# An antibody Fv on the helices of a TPR protein

The binder covered a mostly helical surface of a TPR repeat-containing protein from Desulfatibacillum aliphaticivorans, where leucines and aromatic rings lay among asparagines and charged side chains. All structures and effects on binding described here came from a prediction model, and none was measured at the bench.

The target sequence was: MLGKFDQAEPLYKRAMQITEKTYGRNNPNTANVLFNTGLLCYSRKEYKKAVELVAEATDIMEKTLGADHPETIRYKDNLKNLRKMMD

The starting Fv was: VH: QVQLVQSGAEVKKPGASVKVSCKASGYIFPGEAISWVRQAPGQGIEWMGWIILQNGLTNYAQKVQGRVTMTTDRSTSTAYMDLRSLRSDDTAVYYCARTYIGGDSEEASEKAFDVWGQGTTVTVSS VL: DVVMTQSPLSLPVTLGQPASISCRSSQSLDDPPDPVDLNWFQQRPGQSPRRLIYKVSSRSSGVPDRFSGSGSGTDFTLKISRVEAEDVGFYYCMQYSVVPTTFGGGTKVEIK

Computed backbone of the complex, before any changes:
Amino acid sequence: MLGKFDQAEPLYKRAMQITEKTYGRNNPNTANVLFNTGLLCYSRKEYKKAVELVAEATDIMEKTLGADHPETIRYKDNLKNLRKMMD
Amino acid sequence: QVQLVQSGAEVKKPGASVKVSCKASGYIFPGEAISWVRQAPGQGIEWMGWIILQNGLTNYAQKVQGRVTMTTDRSTSTAYMDLRSLRSDDTAVYYCARTYIGGDSEEASEKAFDVWGQGTTVTVSS
Amino acid sequence: DVVMTQSPLSLPVTLGQPASISCRSSQSLDDPPDPVDLNWFQQRPGQSPRRLIYKVSSRSSGVPDRFSGSGSGTDFTLKISRVEAEDVGFYYCMQYSVVPTTFGGGTKVEIK
């Protein structure tokens, strides 16, 4: 188990607030918090929320590290796979 | 009953890449994942990340983020771990193990590192 | 990261005697209503790890009942009621409640 299912949202909101204050919105560390929160939502079967968070994380990675960066590519691959589950 | 069979030992030079395979036999259920860990000589066990076999979702340990790519081939039920820019301290036995990433807490507990591959020794030296 | 601290690091035992290995986490692993995600592994020389215990105290299939696990919060214990020759090797605790998954440093069990 990667974390608590019923308590996930309050914990990630606090992590996001701290990360945003420390690094700003457009930063790879902020993207990482969003990405991992999205995977947590996936594990709770909250697929729509998972897609929203991973999509936002991916956008940040493209803007900061670029589309060709290995981590940006991994985020894009995860987003693609999450979207396939919505269909 | 699931079994995990890994690819053979590798010897690499610093700066090279290595790709280790982990083939799962038996039926793979949604949410089942392969976790990768490594064990340097005489050292403990370090987690590297996981990949879900059926959908390819991944999560990597911070220490190896940027150097590792995990992929799957669903047609052969095989997971791959590709580690790039190798250094001498990447010398280790690499293991795959079954885990579960999903909403069912009982499955997550029952399948938490319950099946392990035999290990793949990767040696990085000049 | 959650640090898992095992003690002792080396445990010489006499055949037929009990053995006890401690694992302490740097933060509580309690996660109600979910099970505590704490496992124990045995690694015999030259082999891959084998899961002995999951959820603190549940024995994996095929694991002899001389192995038992207990604990909560930050303190966990693996006990072997009567050590046999085949029990030689390293023992690791592992938590997977908090990402990243972390292992204890290991305890070497050997016959004296």
């Amino acid at each position: 188990m990667l974390g608590k299912f019923d308590q996930a949202e309050p914990l990630y909101k606090r992590a996001m607030q701290i990360t945003e204050k420390t690094y700003g919105r457009n930063n790879p560390n902020t993207a990482n918090v969003l990405f991992n929160t999205g995977l947590l939502c996936y594990s709770r079967k909250e697929y729509k929320k998972a897609v929203e968070l991973v999509a936002e994380a991916t956008d940040i990675m493209e803007k900061t590290l670029g589309a060709d960066h290995p981590e940006t590519i991994r985020y894009k691959d995860n987003l693609k796979n999450l979207r396939k589950m919505m269909d | 009953q699931v079994q995990l069979v890994q690819s053979g030992a590798e010897v690499k030079k610093p700066g090279a890449s290595v790709k280790v395979s982990c083939k799962a036999s038996g039926y793979i259920f949604p949410g089942e994942a392969i976790s990768w860990v490594r064990q340097a000589p005489g050292q403990g066990i370090e987690w590297m990340g996981w990949i879900i076999l059926q959908n390819g979702l991944t999560n990597y340990a911070q220490k190896v983020q940027g150097r590792v790519t995990m992929t799957t081939d669903r047609s052969t039920s095989t997971a791959y771990m590709d580690l790039r820019s190798l250094r001498s301290d990447d010398t280790a036995v690499y293991y795959c193990a079954r885990t579960y990433i999903g909403g069912d807490s009982e499955e997550a507990s029952e399948k938490a590192f319950d099946v392990w591959g035999q290990g793949t020794t990767v040696t990085v030296s000049s | 990261d959650v640090v898992m601290t095992q003690s002792p690091l080396s445990l010489p035992v006499t055949l037929g005697q009990p053995a006890s290995i401690s694992c302490r986490s740097s933060q509580s692993l309690d996660d109600p209503p979910d099970p505590v995600d704490l496992n124990w592994f045995q690694q015999r020389p030259g082999q891959s790890p084998r899961r002995l215990i999951y959820k603190v105290s549940s024995r994996s299939s095929g694991v002899p009942d001389r192995f038992s696990g207990s604990g909560s919060g930050t303190d966990f214990t693996l006990k072997i009621s009567r050590v046999e020759a085949e029990d030689v090797g390293f023992y690791y605790c592992m938590q997977y409640s908090v990402v990243p998954t972390t292992f204890g440093g290991g305890t070497k069990v050997e016959i004296k």

HC and LC mark the binder's heavy and light chains, each numbered sequentially rather than by an antibody scheme. Every round was made from, and compared with, the best design so far, called the parent sequence.

## Round 1: HC position 58

The first mutation put asparagine in place of HC Thr58, in CDR-H2. The model could not place the starting Fv reliably, so the threonine's contacts were unknown.

Predicted binding was greatly improved, and the variant became the parent sequence. The asparagine lay against target Arg74 and hydrogen-bonded to it and to target Asn78, with a backbone hydrogen bond to the latter as well. An amide can both donate and accept hydrogen bonds, which probably suited this polar patch.

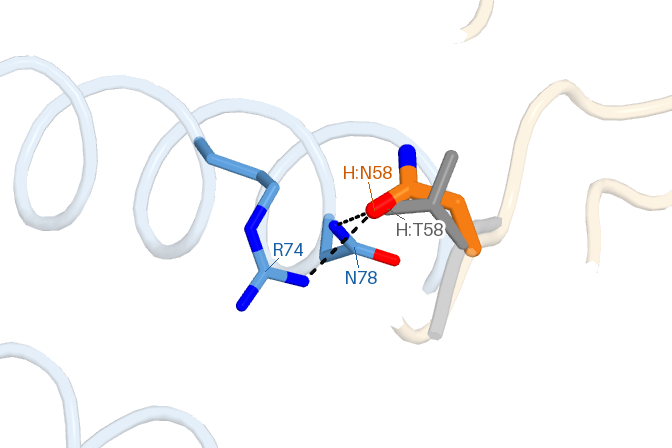
Asparagine (orange) in place of HC Thr58 (gray), with target Arg74 and Asn78 (blue). Only one of the repeated predictions is pictured each time, with dashes for its possible hydrogen bonds; the discussion ignores those that don't recur across predictions.

## Round 2: HC position 112

Serine was tried in place of HC Ala112, a CDR-H3 residue with no lasting contact with the target.

The mutation was predicted to be neutral and was not kept. Serine found no partner on the target either, so its hydroxyl presumably had little to contribute.

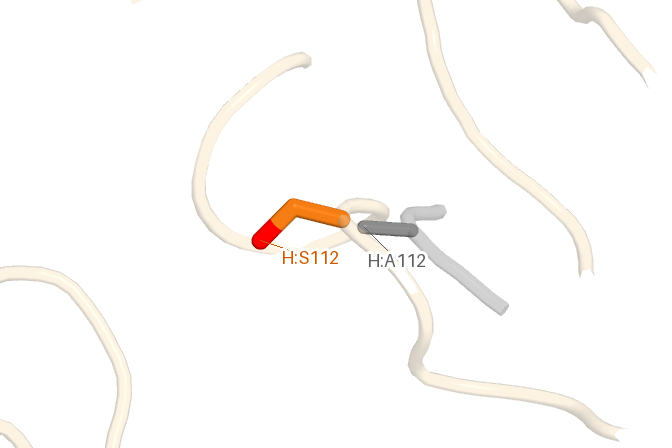
Serine in place of HC Ala112, with no target residue near enough to draw.

## Round 3: HC position 59

Glutamate went in place of HC Asn59, a CDR-H2 residue that hydrogen-bonded to target Asn36 and rested on target Leu39.

This variant was predicted to bind far more weakly and was dropped. It had no dependable placement on the target. A longer, charged side chain may have been hard to accommodate beside a leucine.

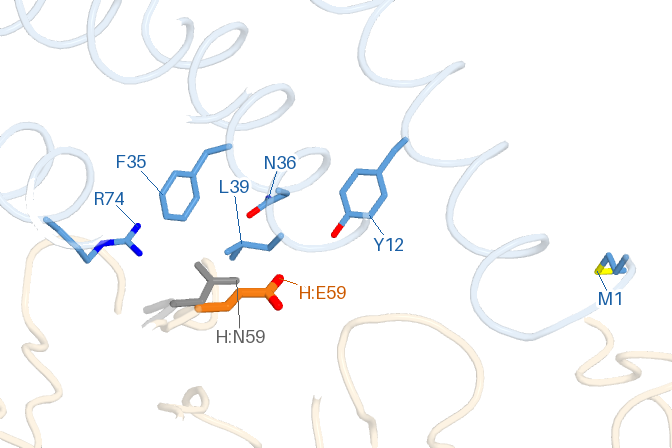
Glutamate in place of HC Asn59, with target residues including Phe35, Asn36 and Leu39.

## Round 4: HC position 57

This round put valine in place of HC Leu57, which nestled among target Tyr42, Asn78, Asn81 and Leu82.

Predicted binding was reduced, so leucine stayed. Of those neighbours, valine reached only Leu82. It was still hydrophobic, but probably too short to fill the space.

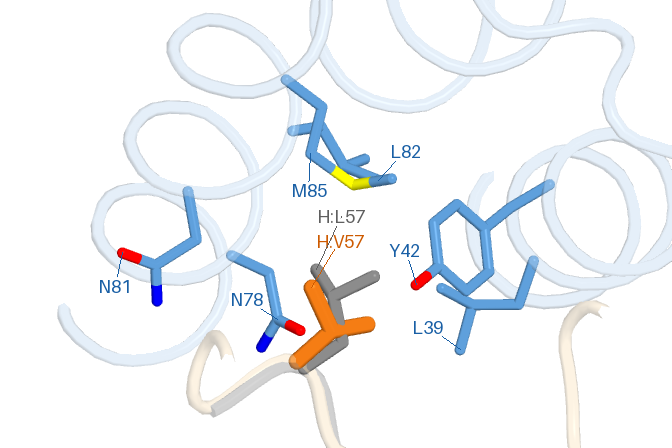
Valine in place of HC Leu57, with target residues including Tyr42, Asn78, Asn81 and Leu82.

## Round 5: HC positions 57 and 58, LC position 34

Three mutations came together: tryptophan in place of HC Leu57, aspartate in place of HC Asn58, and leucine in place of LC Asp34. HC Leu57 had sat by target Tyr42 and Leu82, and HC Asn58 had bonded to target Arg74 and Asn78. LC Asp34, in CDR-L1, had touched target Lys4 and formed a salt bridge with target Arg44.

The combination was predicted to be strongly deleterious and was discarded. No trustworthy complex emerged. Tryptophan's bulk, the new charge or the loss of the salt bridge could each have contributed, and this round could not separate them.

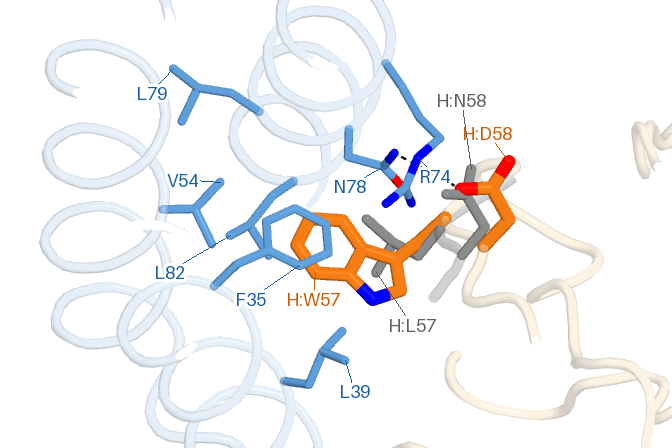
Tryptophan in place of HC Leu57 and aspartate in place of HC Asn58, with target residues including Arg74, Asn78 and Leu82.

## Round 6: HC position 55

Glutamine was put in place of HC Asn55, in CDR-H2, which made a hydrogen bond to target Tyr42 and a backbone hydrogen bond to target Asn81.

The variant was predicted to bind more weakly, and the parent sequence stood. Glutamine kept the backbone bond and leaned on target Met85, but lost the bond to the tyrosine. Its extra methylene may have carried the amide out of position.

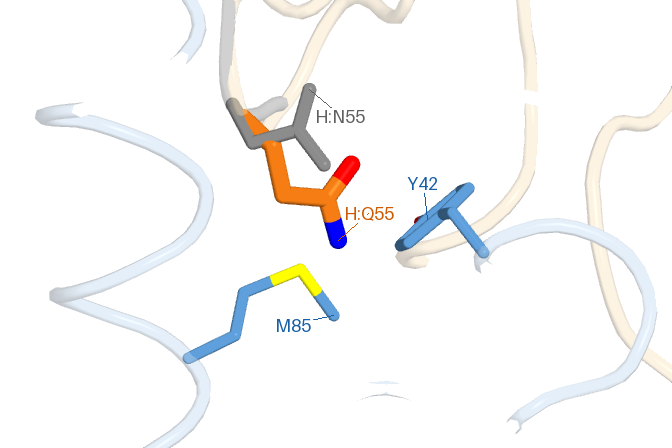
Glutamine in place of HC Asn55, with target Tyr42 and Met85.

## Round 7: HC positions 29 and 30, LC position 58

This round combined serine in place of HC Phe29 and glutamate in place of HC Pro30, both in CDR-H1, with asparagine in place of LC Ser58, in CDR-L2. None of the old residues consistently touched the target.

Together they were predicted to be beneficial, and all three entered the parent sequence. The new residues made no persistent contacts either, so contacts did not explain the gain. An effect on loop shape was possible, but no single mutation could be credited.

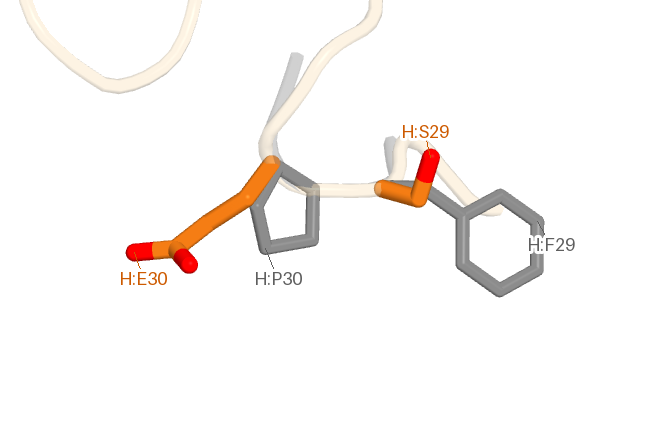
Serine in place of HC Phe29 and glutamate in place of HC Pro30, with no target residue within drawing range.

## Round 8: HC positions 57, 59 and 103

Phenylalanine went in place of HC Leu57, glutamate in place of HC Asn59, and threonine in place of HC Gly103. The leucine had contacted the cluster around target Leu82, and the asparagine had met target Asn36 and Leu39. The glycine, in CDR-H3, had shared a backbone-to-backbone hydrogen bond with target Ser43.

Predicted binding was sharply reduced, and none was retained. The Fv's position became uncertain. The glutamate had done similar damage alone in round 3 and may have been enough here, leaving the other two unjudged.

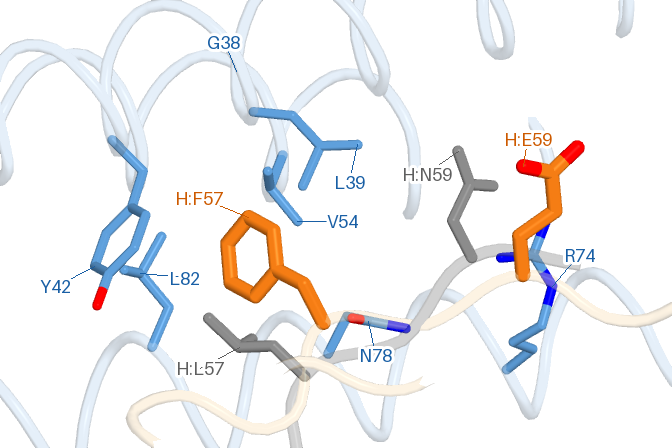
Phenylalanine in place of HC Leu57 and glutamate in place of HC Asn59, with target residues including Leu39, Tyr42 and Leu82.

## Round 9: HC position 55

Aspartate was tried in place of HC Asn55, which in this parent sequence touched target Met85 besides bonding to target Tyr42 and Asn81.

The mutation was predicted to be highly deleterious and was set aside. Only the backbone bond to target Asn81 survived. Aspartate matches asparagine in size but is charged and lacks its side-chain hydrogen-bond donor. Taken with the glutamine result, this suggested that both length and neutrality mattered.

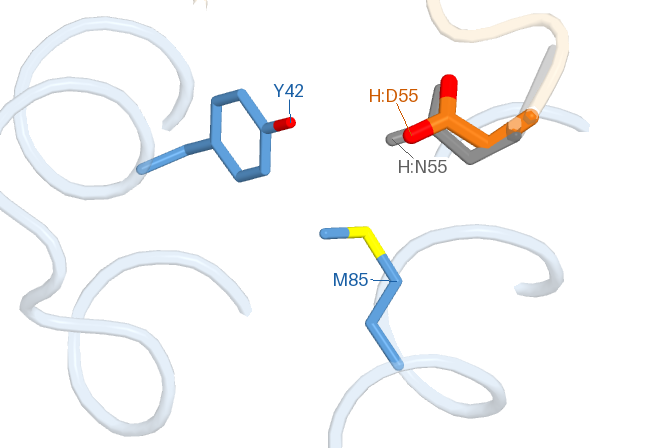
Aspartate in place of HC Asn55, with target Tyr42 and Met85.

## Round 10: HC position 59

Next came threonine in place of HC Asn59, the partner of target Asn36 and Leu39.

Predicted binding was essentially unchanged, so asparagine remained. Threonine reproduced both the hydrogen bond and the packing, suggesting that a compact, neutral polar residue could serve where glutamate had not. Elsewhere, LC Asp31 and LC Asp34 gained salt bridges to target Arg44, without a net predicted benefit.

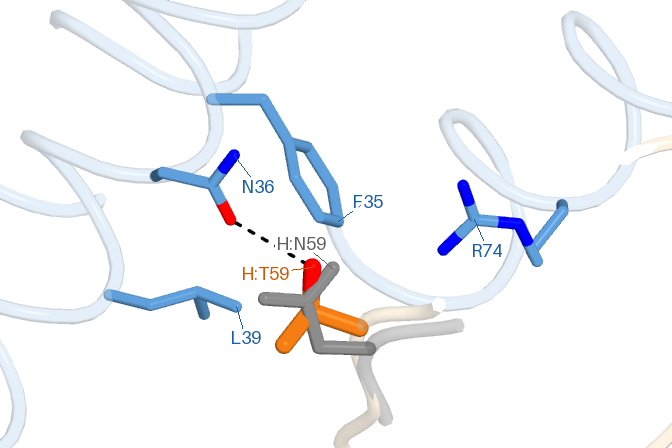
Threonine in place of HC Asn59, with target Phe35, Asn36, Leu39 and Arg74.

## Round 11: HC position 58

Aspartate in place of HC Asn58 was now tested alone. The asparagine had been hydrogen-bonded to target Arg74 and Asn78.

The Fv was predicted to bind much more weakly, and the mutation was rejected. Yet aspartate still hydrogen-bonded to both residues and even added a salt bridge to the arginine, so the contacts did not account for the loss. One possibility was that stripping water from the carboxylate cost more than the bridge repaid.

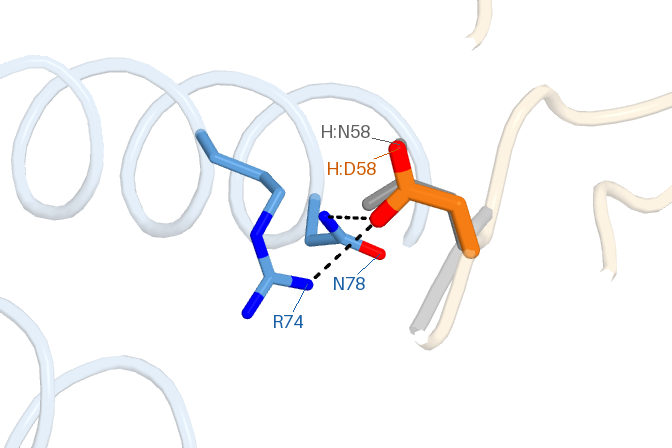
Aspartate in place of HC Asn58, with target Arg74 and Asn78.

## Round 12: HC position 58

Glutamate then went in place of HC Asn58, at the same contact with target Arg74 and Asn78.

Predicted binding was again greatly reduced, and asparagine was retained. This time the model settled on no reliable arrangement. With both acids faring poorly, the site appeared to prefer a neutral amide despite the nearby arginine.

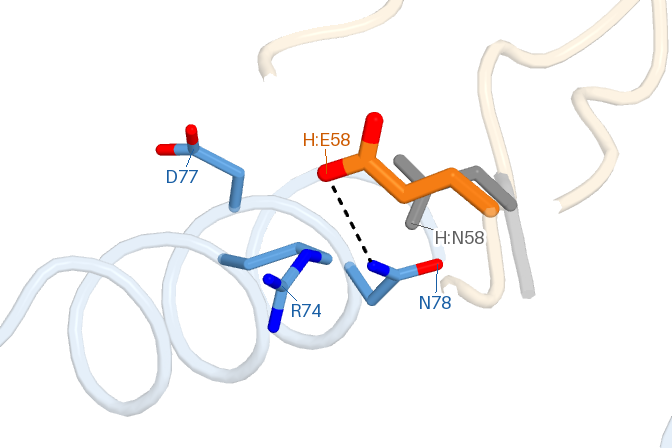
Glutamate in place of HC Asn58, with target Arg74, Asp77 and Asn78.

## Round 13: LC position 101

Tyrosine was put in place of LC Thr101, a CDR-L3 residue without a regular partner on the target.

The variant was predicted to bind more tightly and became the parent sequence. The tyrosine made no stable target contact itself, but HC Asn59 now met target Phe35, HC Gln62 met target Asn32, and LC Asp31 formed a salt bridge with target Arg44. The effect was probably indirect, perhaps through an adjustment in how the two chains sat together.

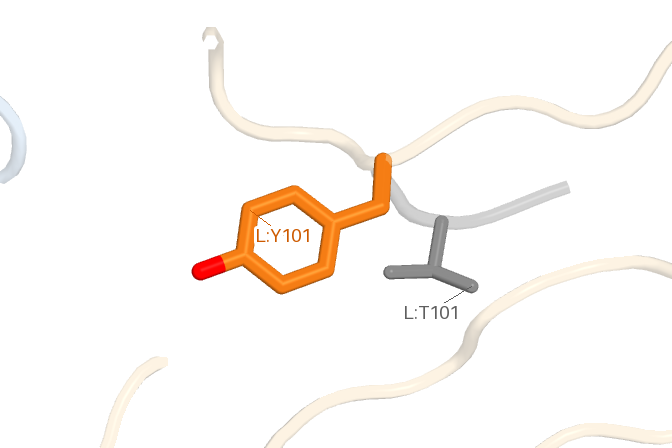
Tyrosine in place of LC Thr101, with no target residue close enough to show.

## Round 14: HC position 52

This round placed tyrosine in place of HC Ile52, a CDR-H2 residue lying against target Tyr42.

The mutation was predicted to be deleterious and was not carried forward. The new ring still touched target Tyr42, but HC Ile101 lost its own contact with that residue. The larger side chain may have crowded out this CDR-H3 contact.

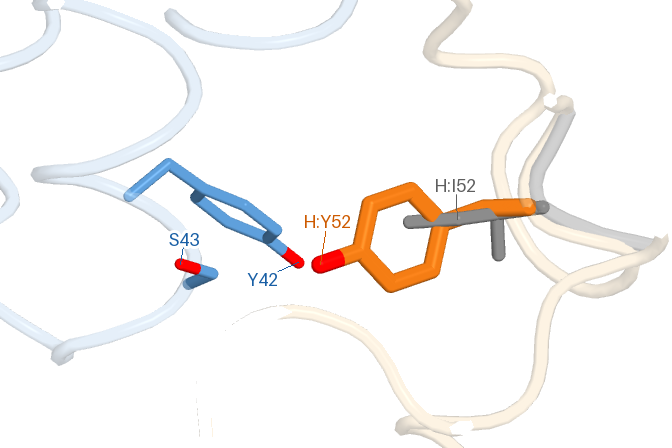
Tyrosine in place of HC Ile52, with target Tyr42 and Ser43.

## Round 15: HC position 56

Leucine was tried in place of HC Gly56, which only grazed target Asn81.

The change was predicted to be neutral, and glycine stayed. Leucine merely brushed target Asn78 and Asn81, so it probably buried too little surface to matter.

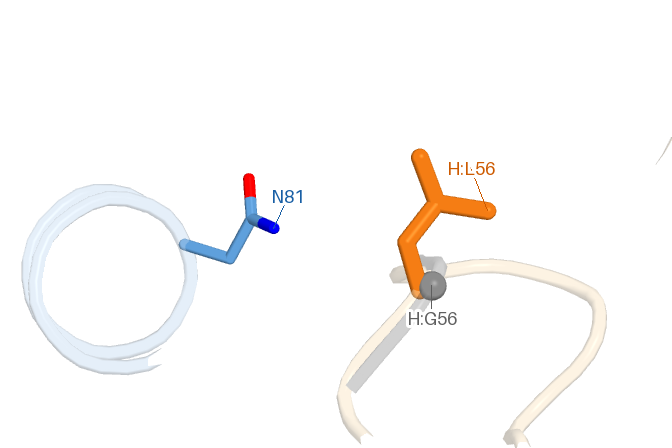
Leucine in place of HC Gly56, with target Asn81.

## Round 16: HC position 57

Lysine went in place of HC Leu57, which was still seated among target Tyr42, Asn78, Asn81 and Leu82.

Predicted binding was severely reduced, and leucine was kept. The model could no longer position the Fv with confidence, plausibly because a charged amine suited this partly hydrophobic site poorly.

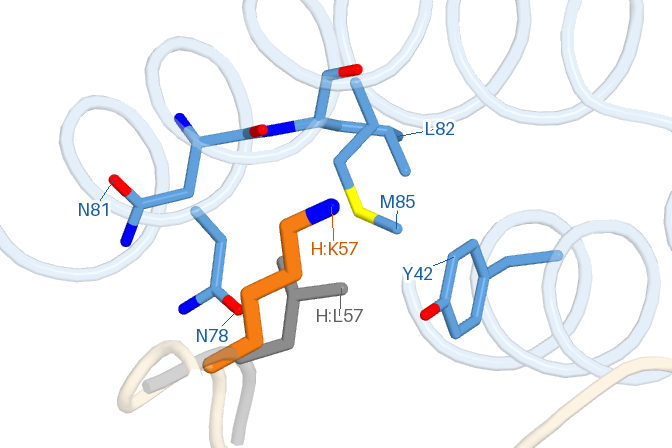
Lysine in place of HC Leu57, laid onto the parent's pose, with target Tyr42, Asn78, Asn81, Leu82 and Met85.

## What the predictions favored

The best design was the one from round 13: VH: QVQLVQSGAEVKKPGASVKVSCKASGYISEGEAISWVRQAPGQGIEWMGWIILQNGLNNYAQKVQGRVTMTTDRSTSTAYMDLRSLRSDDTAVYYCARTYIGGDSEEASEKAFDVWGQGTTVTVSS VL: DVVMTQSPLSLPVTLGQPASISCRSSQSLDDPPDPVDLNWFQQRPGQSPRRLIYKVSNRSSGVPDRFSGSGSGTDFTLKISRVEAEDVGFYYCMQYSVVPYTFGGGTKVEIK

It carried HC Ser29, HC Glu30, HC Asn58, LC Asn58 and LC Tyr101. It was predicted to bind far more tightly than the starting Fv, through a confidently modelled interface.

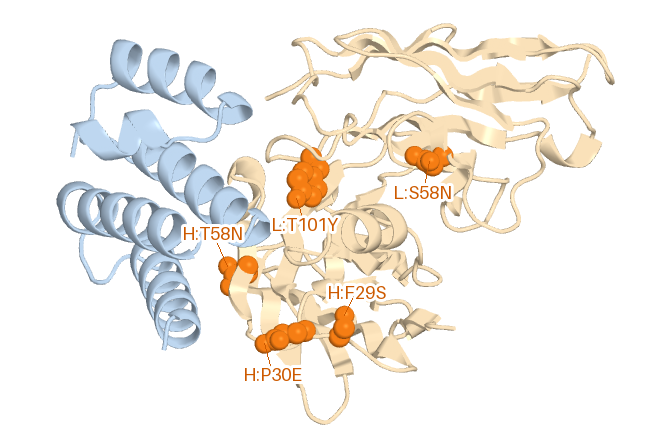
The whole final complex, with the target pale blue, the binder pale orange and the side chains that differ from the start as orange spheres.

CDR-H2 carried much of that interface. The predictions favored asparagine at HC 58, facing target Arg74 and Asn78, and leucine at HC 57, reaching target Tyr42 and Leu82. Beside target Asn36, HC 59 accepted asparagine or threonine. Isoleucine was preferred to tyrosine at HC 52, and asparagine did best at HC 55, although in the final model it kept only its backbone bond to target Asn81.

Around this core, HC Trp50 and HC Ile101 rested on target Leu39 and Tyr42 respectively, LC Ser97 through Val99 covered target Leu11 and Tyr12, and LC Asp31 paired with target Arg44. These positions were never varied.

The predictions argued against acids at HC 55, 58 and 59, even where a salt bridge formed, and against a shorter or charged residue at HC 57. They favored compact, neutral hydrogen-bonding groups around a well-fitted leucine, supported by changes outside the direct contacts, such as tyrosine at LC 101.